Engineer: This site on a DUF1643 domain-containing protein from Burkholderiaceae mixes greasy side chains with acidic and basic ones. How does a binder cover such a surface without stranding charges away from water?

The target is: MKRLIETTLDGEAGCVLSDCEQYRYRLWREWDRSRPALGFIMLNPSTADHQVNDPTITRCLQRALAGGKFGGLQVVNLFPLRSTDPDGLLTHPAPLGERPDRNEGAIMDALDRCSMAICAWGAHKAAPARAAEVMRIVRMCGRANLLYHLGLNKDGSPKHPLYIAASTHPAPFTGQHL

The starting minibinder is: MRYRPLTEEELRASRVLNDVMENGDLSSDEAVSVLEQVLRYFKREMPGLYKHIVRAGKALPDPETRRRFMEVLRRVE

In silico complex, binder last:
Amino acid sequence: MKRLIETTLDGEAGCVLSDCEQYRYRLWREWDRSRPALGFIMLNPSTADHQVNDPTITRCLQRALAGGKFGGLQVVNLFPLRSTDPDGLLTHPAPLGERPDRNEGAIMDALDRCSMAICAWGAHKAAPARAAEVMRIVRMCGRANLLYHLGLNKDGSPKHPLYIAASTHPAPFTGQHL
Amino acid sequence: MRYRPLTEEELRASRVLNDVMENGDLSSDEAVSVLEQVLRYFKREMPGLYKHIVRAGKALPDPETRRRFMEVLRRVE
């Protein structure tokens, strides 16, 4: 795994990639280490890395900066496979990479920095079984109380953060329907 | 490369830990013995998660359950 870091005037930006760069296990932005981070658990990464945001990361960052409560952003995913089209998760021979504990470990490492993490993986058909696995891991590590959402779809899946108003208040996410 | 889901053993082990973390009951010798087997399994098979499980056990709110968890952990270390 590669840990890629860029020091900025205001803090640090980084990500953890696989050596082949097909997988992103974690992405962060830090601007005040004295405050906890806001986390997001999404479906799978797109194009962002330690230097470049994509539209989803930009929206997550805007939410983390708003209101002055957080000193960073932590982004992790149900699947580490980088793909701009989530249907790629259904066809790829290894959407979780070689070892599932690398992604689960990265999720828990990120949550160690957070006071709140927003579940936001959406209703894609790849999500339900994998979300149940990730929720078991988060529960067994004693961090389920950090989990929130910005609204639920009809199937109980948490809505993706793109196109949700910045004023939407997070609510506790239990994942009981998983 | 192939998808690698959790095995049935890993799923059963995760449910034991979930119960300890949510319900906090380690009063029986059977529960303690099962917890020891589960901790040895995660230490061996999923070391990236093991450190987080250890931290969660050390932070258990019930002092009696936390004490028993720590006794089991000492045997695993």

Analyst: Every structure and outcome here is a computed prediction, with nothing measured in a lab. The binder's first helix lies against target Arg136 and Met140, and its third reaches Met108, Asp109 and Asp112. Residues we number above 77 are the target's; the rest are the binder's. Each design modifies the incumbent, the best so far, and only improvements carry forward.

Engineer: What do S14V and M46F do?

Analyst: They are expected to enhance affinity, and both enter the incumbent. Ser14, in the first helix, only grazes target Arg136 and Met140, whereas valine rests against both, plausibly adding nonpolar burial. Loop residue 46 meets Asp101 as either methionine or phenylalanine. Neither change can take sole credit.

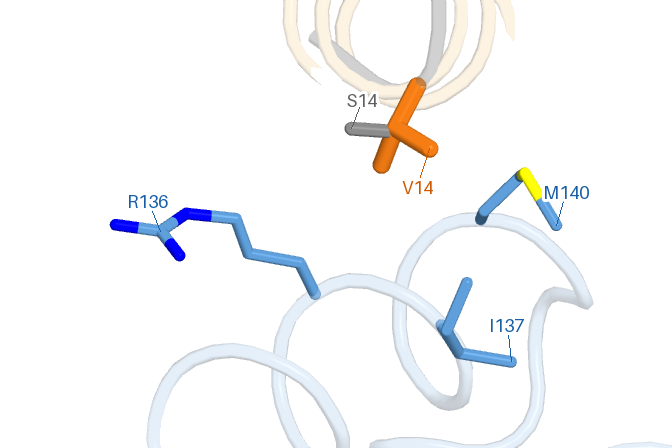
S14V is shown with the old side chain gray, the new one orange, and target Arg136, Ile137 and Met140 blue. Only one of the repeated predictions is pictured each time, with dashes for its possible hydrogen bonds; a bond that most other predictions lack is treated as absent in the text.

Engineer: And L49A with I53L, in the third helix?

Analyst: Expect greatly reduced affinity. Leu49 lies against target Glu104 and Ile137, and Ile53 against Met140, but the variant has no reliable placement. Shrinking one hydrophobic side chain and rebranching another may spoil the fit.

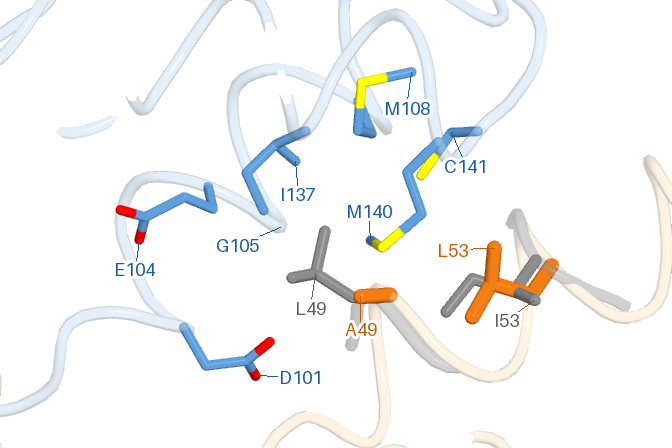
L49A and I53L are overlaid on the earlier pose, near target Glu104, Ile137 and Met140.

Engineer: What about R55E?

Analyst: It is expected to reduce affinity sharply. Arg55, in the third helix, forms a salt bridge with target Asp112 and a hydrogen bond to the Cys141 backbone. Glutamate holds no lasting contact. Losing these bonds apparently outweighs any relief from repulsion by nearby Arg143.

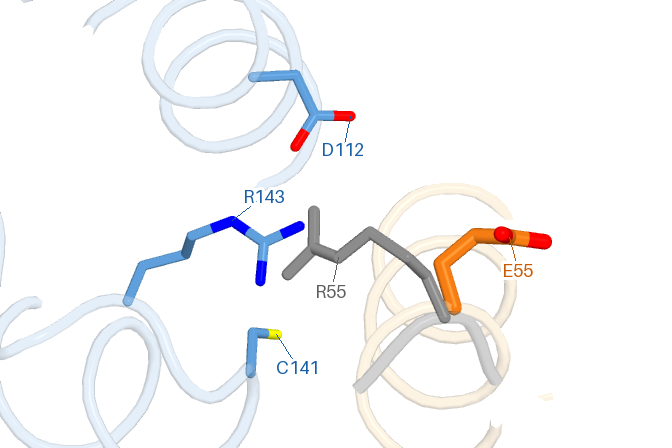
R55E appears beside target Asp112, Cys141 and Arg143.

Engineer: How does E45D with R55Y fare?

Analyst: A large reduction in affinity is expected, and the binding arrangement becomes uncertain. Glu45, in the second helix, bonds to target Arg99 through its own backbone, which aspartate could also do. Tyrosine cannot replace the charge facing Asp112, making it the likelier culprit.

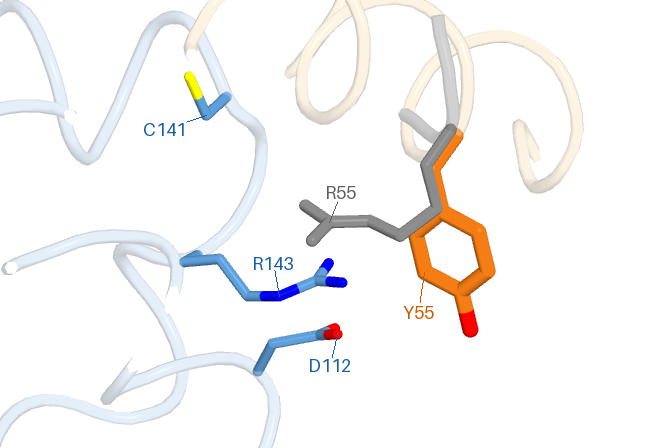
R55Y is drawn with target Asp112, Cys141 and Arg143.

Engineer: What follows from R4Q and L11M?

Analyst: This pair is expected to enhance affinity and is carried forward. Loop residue 4 gives up a glancing contact with target Leu96, while Met11 leans on Arg136 as leucine does. Binder Arg15 now meets Arg136 too, and Asn18 trades its hydrogen bond to the Met140 backbone for bonds to Arg136's side chain and backbone. That gathering around one arginine may explain the gain.

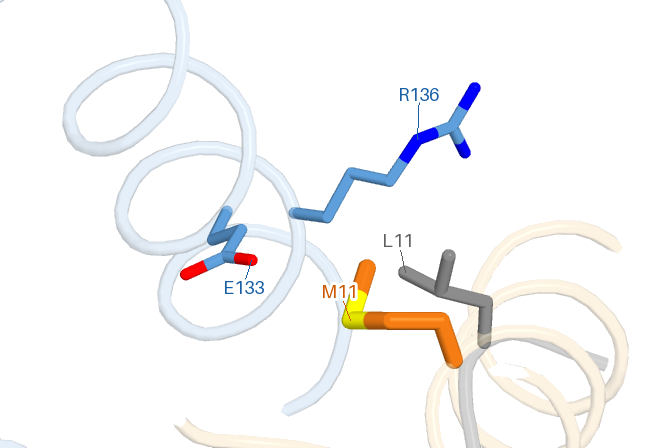
L11M is shown near target Glu133 and Arg136.

Engineer: And M21L with R55N?

Analyst: Together they are expected to reduce affinity greatly. Leu21, in the first helix, keeps methionine's contact with target Met140, but the short, neutral Asn55 loses the Asp112 bridge. Binder Arg15 and Asn18 also release Arg136, so the damage may span both helices.

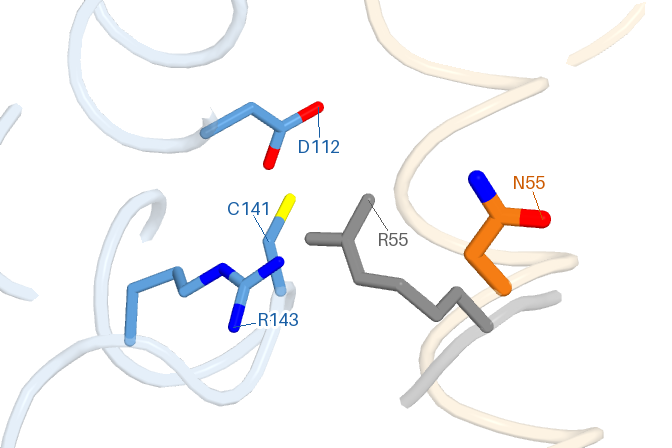
R55N appears with target Asp112, Cys141 and Arg143.

Engineer: What happens with F46Y and I53R?

Analyst: Expected affinity is much reduced, with no dependable pose. In the incumbent, Phe46 touches target Asp101 and Ile53 touches Met140. Putting a charge against that methionine is probably costly, though tyrosine's share is unknown.

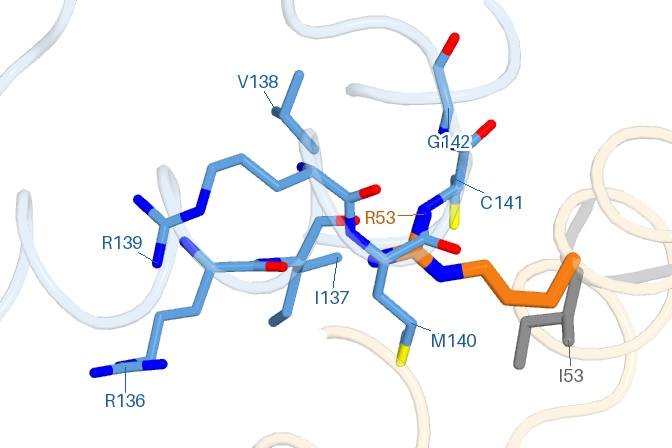
I53R is superimposed on the earlier pose, beside target Ile137, Met140 and Cys141.

Engineer: What about N18V alone?

Analyst: That change is expected to reduce affinity severely. Valine lacks the amide that hydrogen-bonds to target Arg136, and it meets Ile137 instead as the binder repositions. Asparagine's directional bonds may help set the alignment.

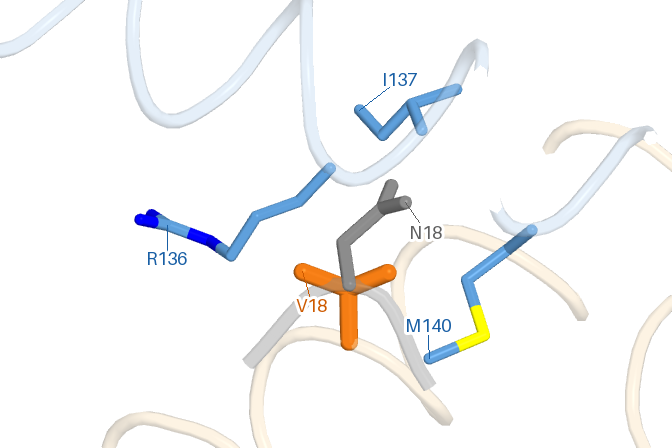
N18V is shown near target Arg136, Ile137 and Met140, with the old binder overlaid on the new pose.

Engineer: And P5R with H52M?

Analyst: A steep reduction in affinity is expected. Loop residue Pro5 rests on target Leu96 and Glu133, whereas arginine finds no stable partner. His52, in the third helix, fits against Met108 and Cys141 while hydrogen-bonding to Asp109 and Asp112. Met52 lands by His160, Leu162 and Tyr163 in a different pose, suggesting the original anchoring is lost.

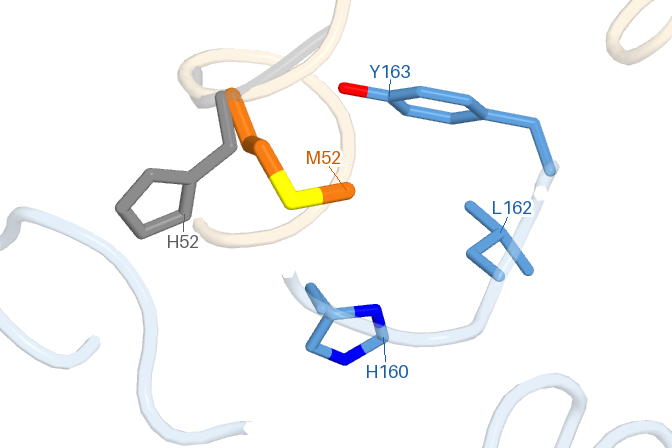
H52M appears by target His160, Leu162 and Tyr163, with the old binder superimposed on the new pose.

Engineer: What does H52V do?

Analyst: It too is expected to reduce affinity greatly, leaving no trustworthy placement. Histidine offers both a ring for packing and nitrogens for the target's aspartates. Neither valine nor methionine has that combination, which probably matters here.

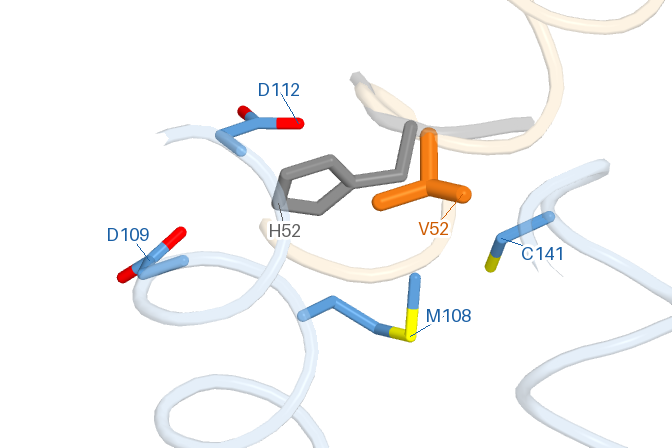
H52V is overlaid on the earlier pose, with target Met108, Asp109, Asp112 and Cys141.

Engineer: How about F46N with R55Q?

Analyst: They are expected to reduce affinity. Residue 46 moves from target Asp101 to Arg102 and gains a hydrogen bond to Glu104. However, Gln55 loses the Asp112 bridge, binder Glu22 loses its bridge to Arg139, and Phe42 leaves Met140. The new contacts seem insufficient compensation.

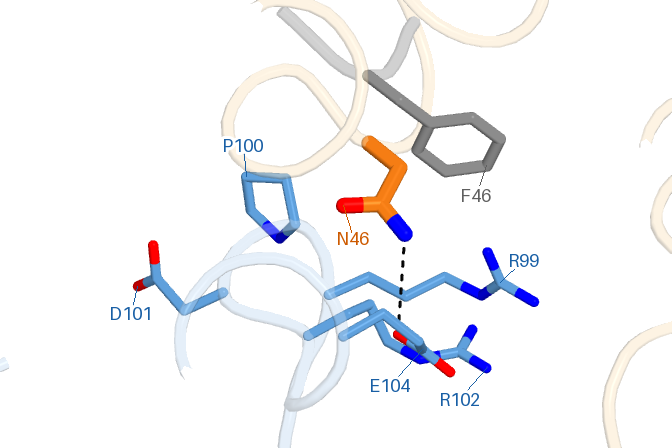
F46N is drawn near target Asp101, Arg102 and Glu104.

Engineer: And M21I with R55E?

Analyst: Reduced affinity is expected. Ile21 only brushes target Met140 and its neighbors, where methionine sits snugly. Glu55 cannot pair with Asp112, and binder His52 also loses its bond to that aspartate.

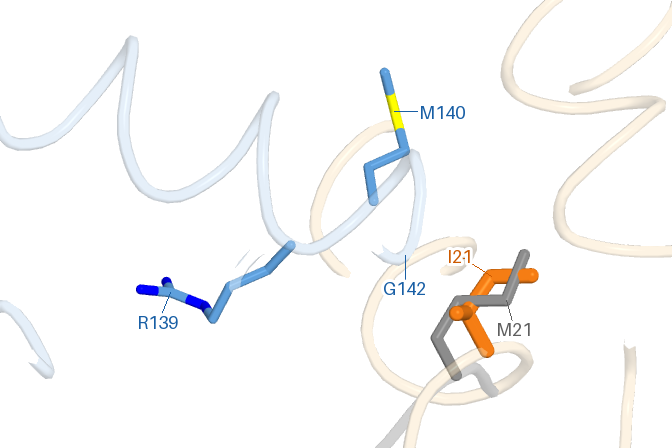
M21I appears beside target Arg139, Met140 and Gly142.

Engineer: What about M21I by itself?

Analyst: Expected affinity is essentially unchanged, so the incumbent keeps Met21. Here isoleucine maintains the contact with target Met140, which points to R55E as the previous design's main liability.

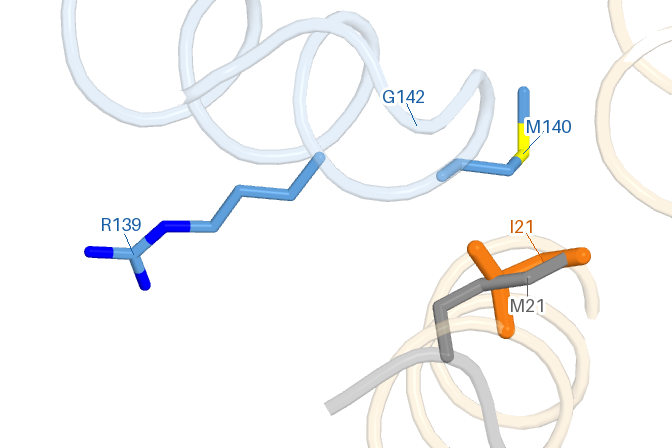
M21I is shown with target Arg139, Met140 and Gly142.

Engineer: How do P5W and L49M fare?

Analyst: They are expected to reduce affinity markedly, and no clear pose emerges. Tryptophan may crowd proline's place by target Leu96 and Glu133, or flexible methionine may fit Glu104 and Ile137 less well than leucine.

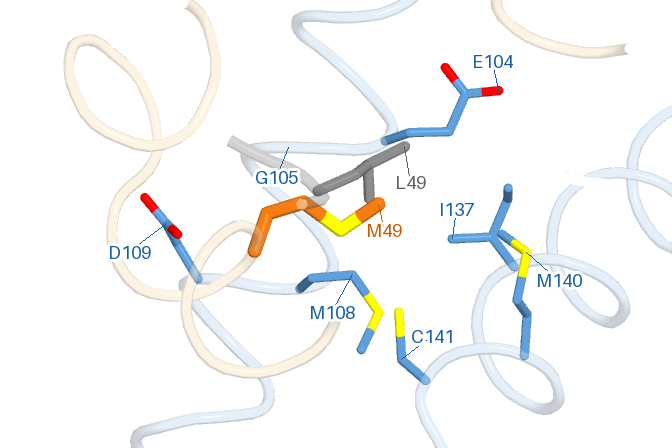
L49M is drawn near target Glu104, Met108 and Ile137.

Engineer: And M70E, in the fourth helix?

Analyst: It is expected to enhance affinity and joins the incumbent. Neither methionine nor glutamate consistently touches the target. Elsewhere, binder Glu10 gains a salt bridge to Arg99 and His52 loses its hydrogen bond to Asp112. The contacts offer no direct explanation.

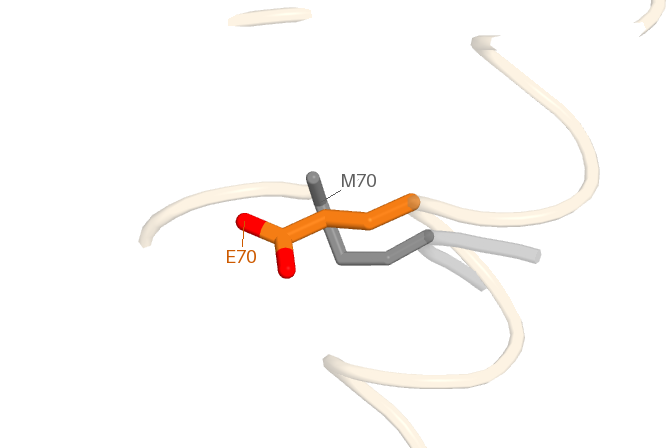
M70E is shown with no target residue close enough to draw.

Engineer: What does V14A do?

Analyst: Expect a large reduction in affinity. Alanine still touches target Arg136 but no longer reaches Met140, and the Asn18 bonds to Arg136 and Glu10 bridge to Arg99 disappear. Valine's bulk seems to seat the first helix.

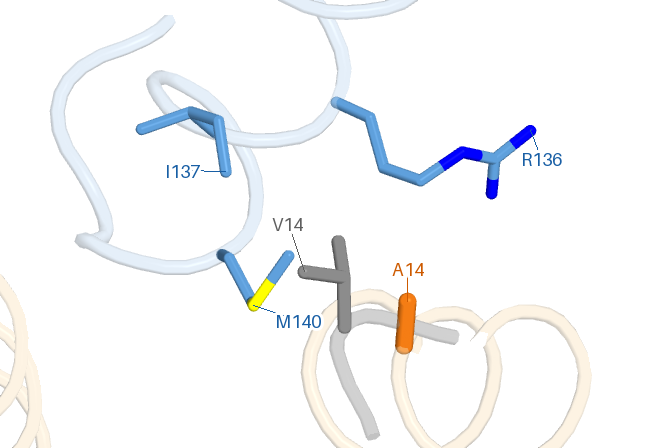
V14A appears with target Arg136, Ile137 and Met140.

Engineer: And M21I with L49F?

Analyst: The pair is expected to reduce affinity greatly, and the binder cannot be placed reliably. Since M21I alone is neutral in an earlier incumbent, suspicion falls on phenylalanine, whose ring may overfill leucine's space among target Glu104, Met108 and Ile137.

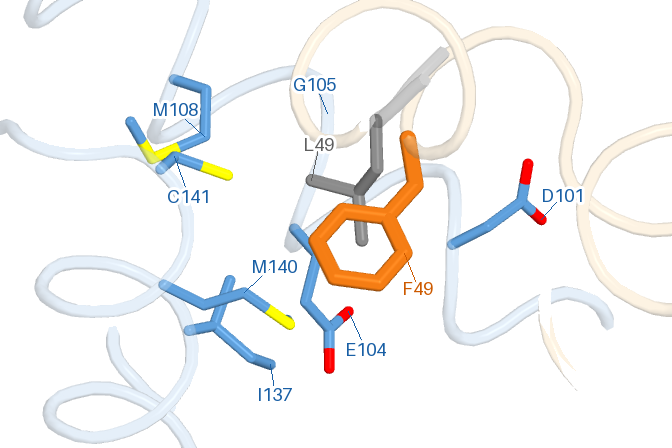
L49F is overlaid on the earlier pose, near target Glu104, Met108 and Ile137.

Engineer: Which design is best overall?

Analyst: The one carrying R4Q, L11M, S14V, M46F and M70E, with predicted affinity far above the start.

Its sequence is: MRYQPLTEEEMRAVRVLNDVMENGDLSSDEAVSVLEQVLRYFKREFPGLYKHIVRAGKALPDPETRRRFEEVLRRVE

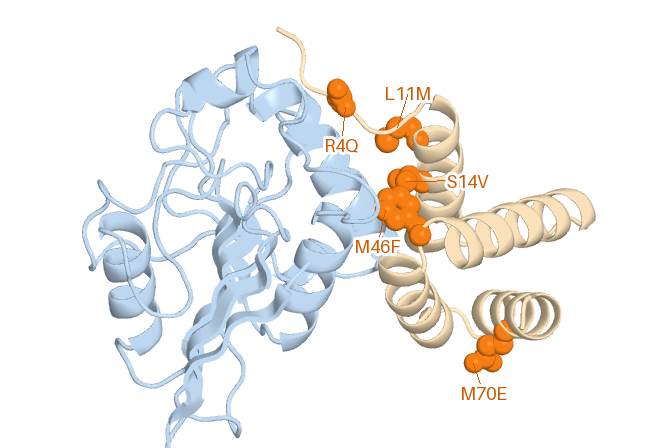
The final complex shows the target pale blue, the binder pale orange and the changed side chains as orange spheres.

Engineer: What does this target want from a binder?

Analyst: The predictions favor hydrophobic cover for target Met140, supplied by binder Val14, Leu17, Met21, Phe42 and Ile53, with Leu49 against Met108 and Ile137. Position 21 tolerates isoleucine. Met11 and Phe46 lie against target arginines, though neither one's benefit is isolated.

Around that core, they favor matched polar partners: the Asn18 amide for target Arg136, the His52 ring for Asp109, and positive Arg55 for Asp112. Binder Glu10 and Glu22 pair with further target arginines.

They disfavor shrinking Val14, making position 18 or 52 purely hydrophobic, and removing or reversing the charge at 55. On the less certain evidence of paired changes, they also discourage reshaping Leu49 or replacing Ile53 or Pro5.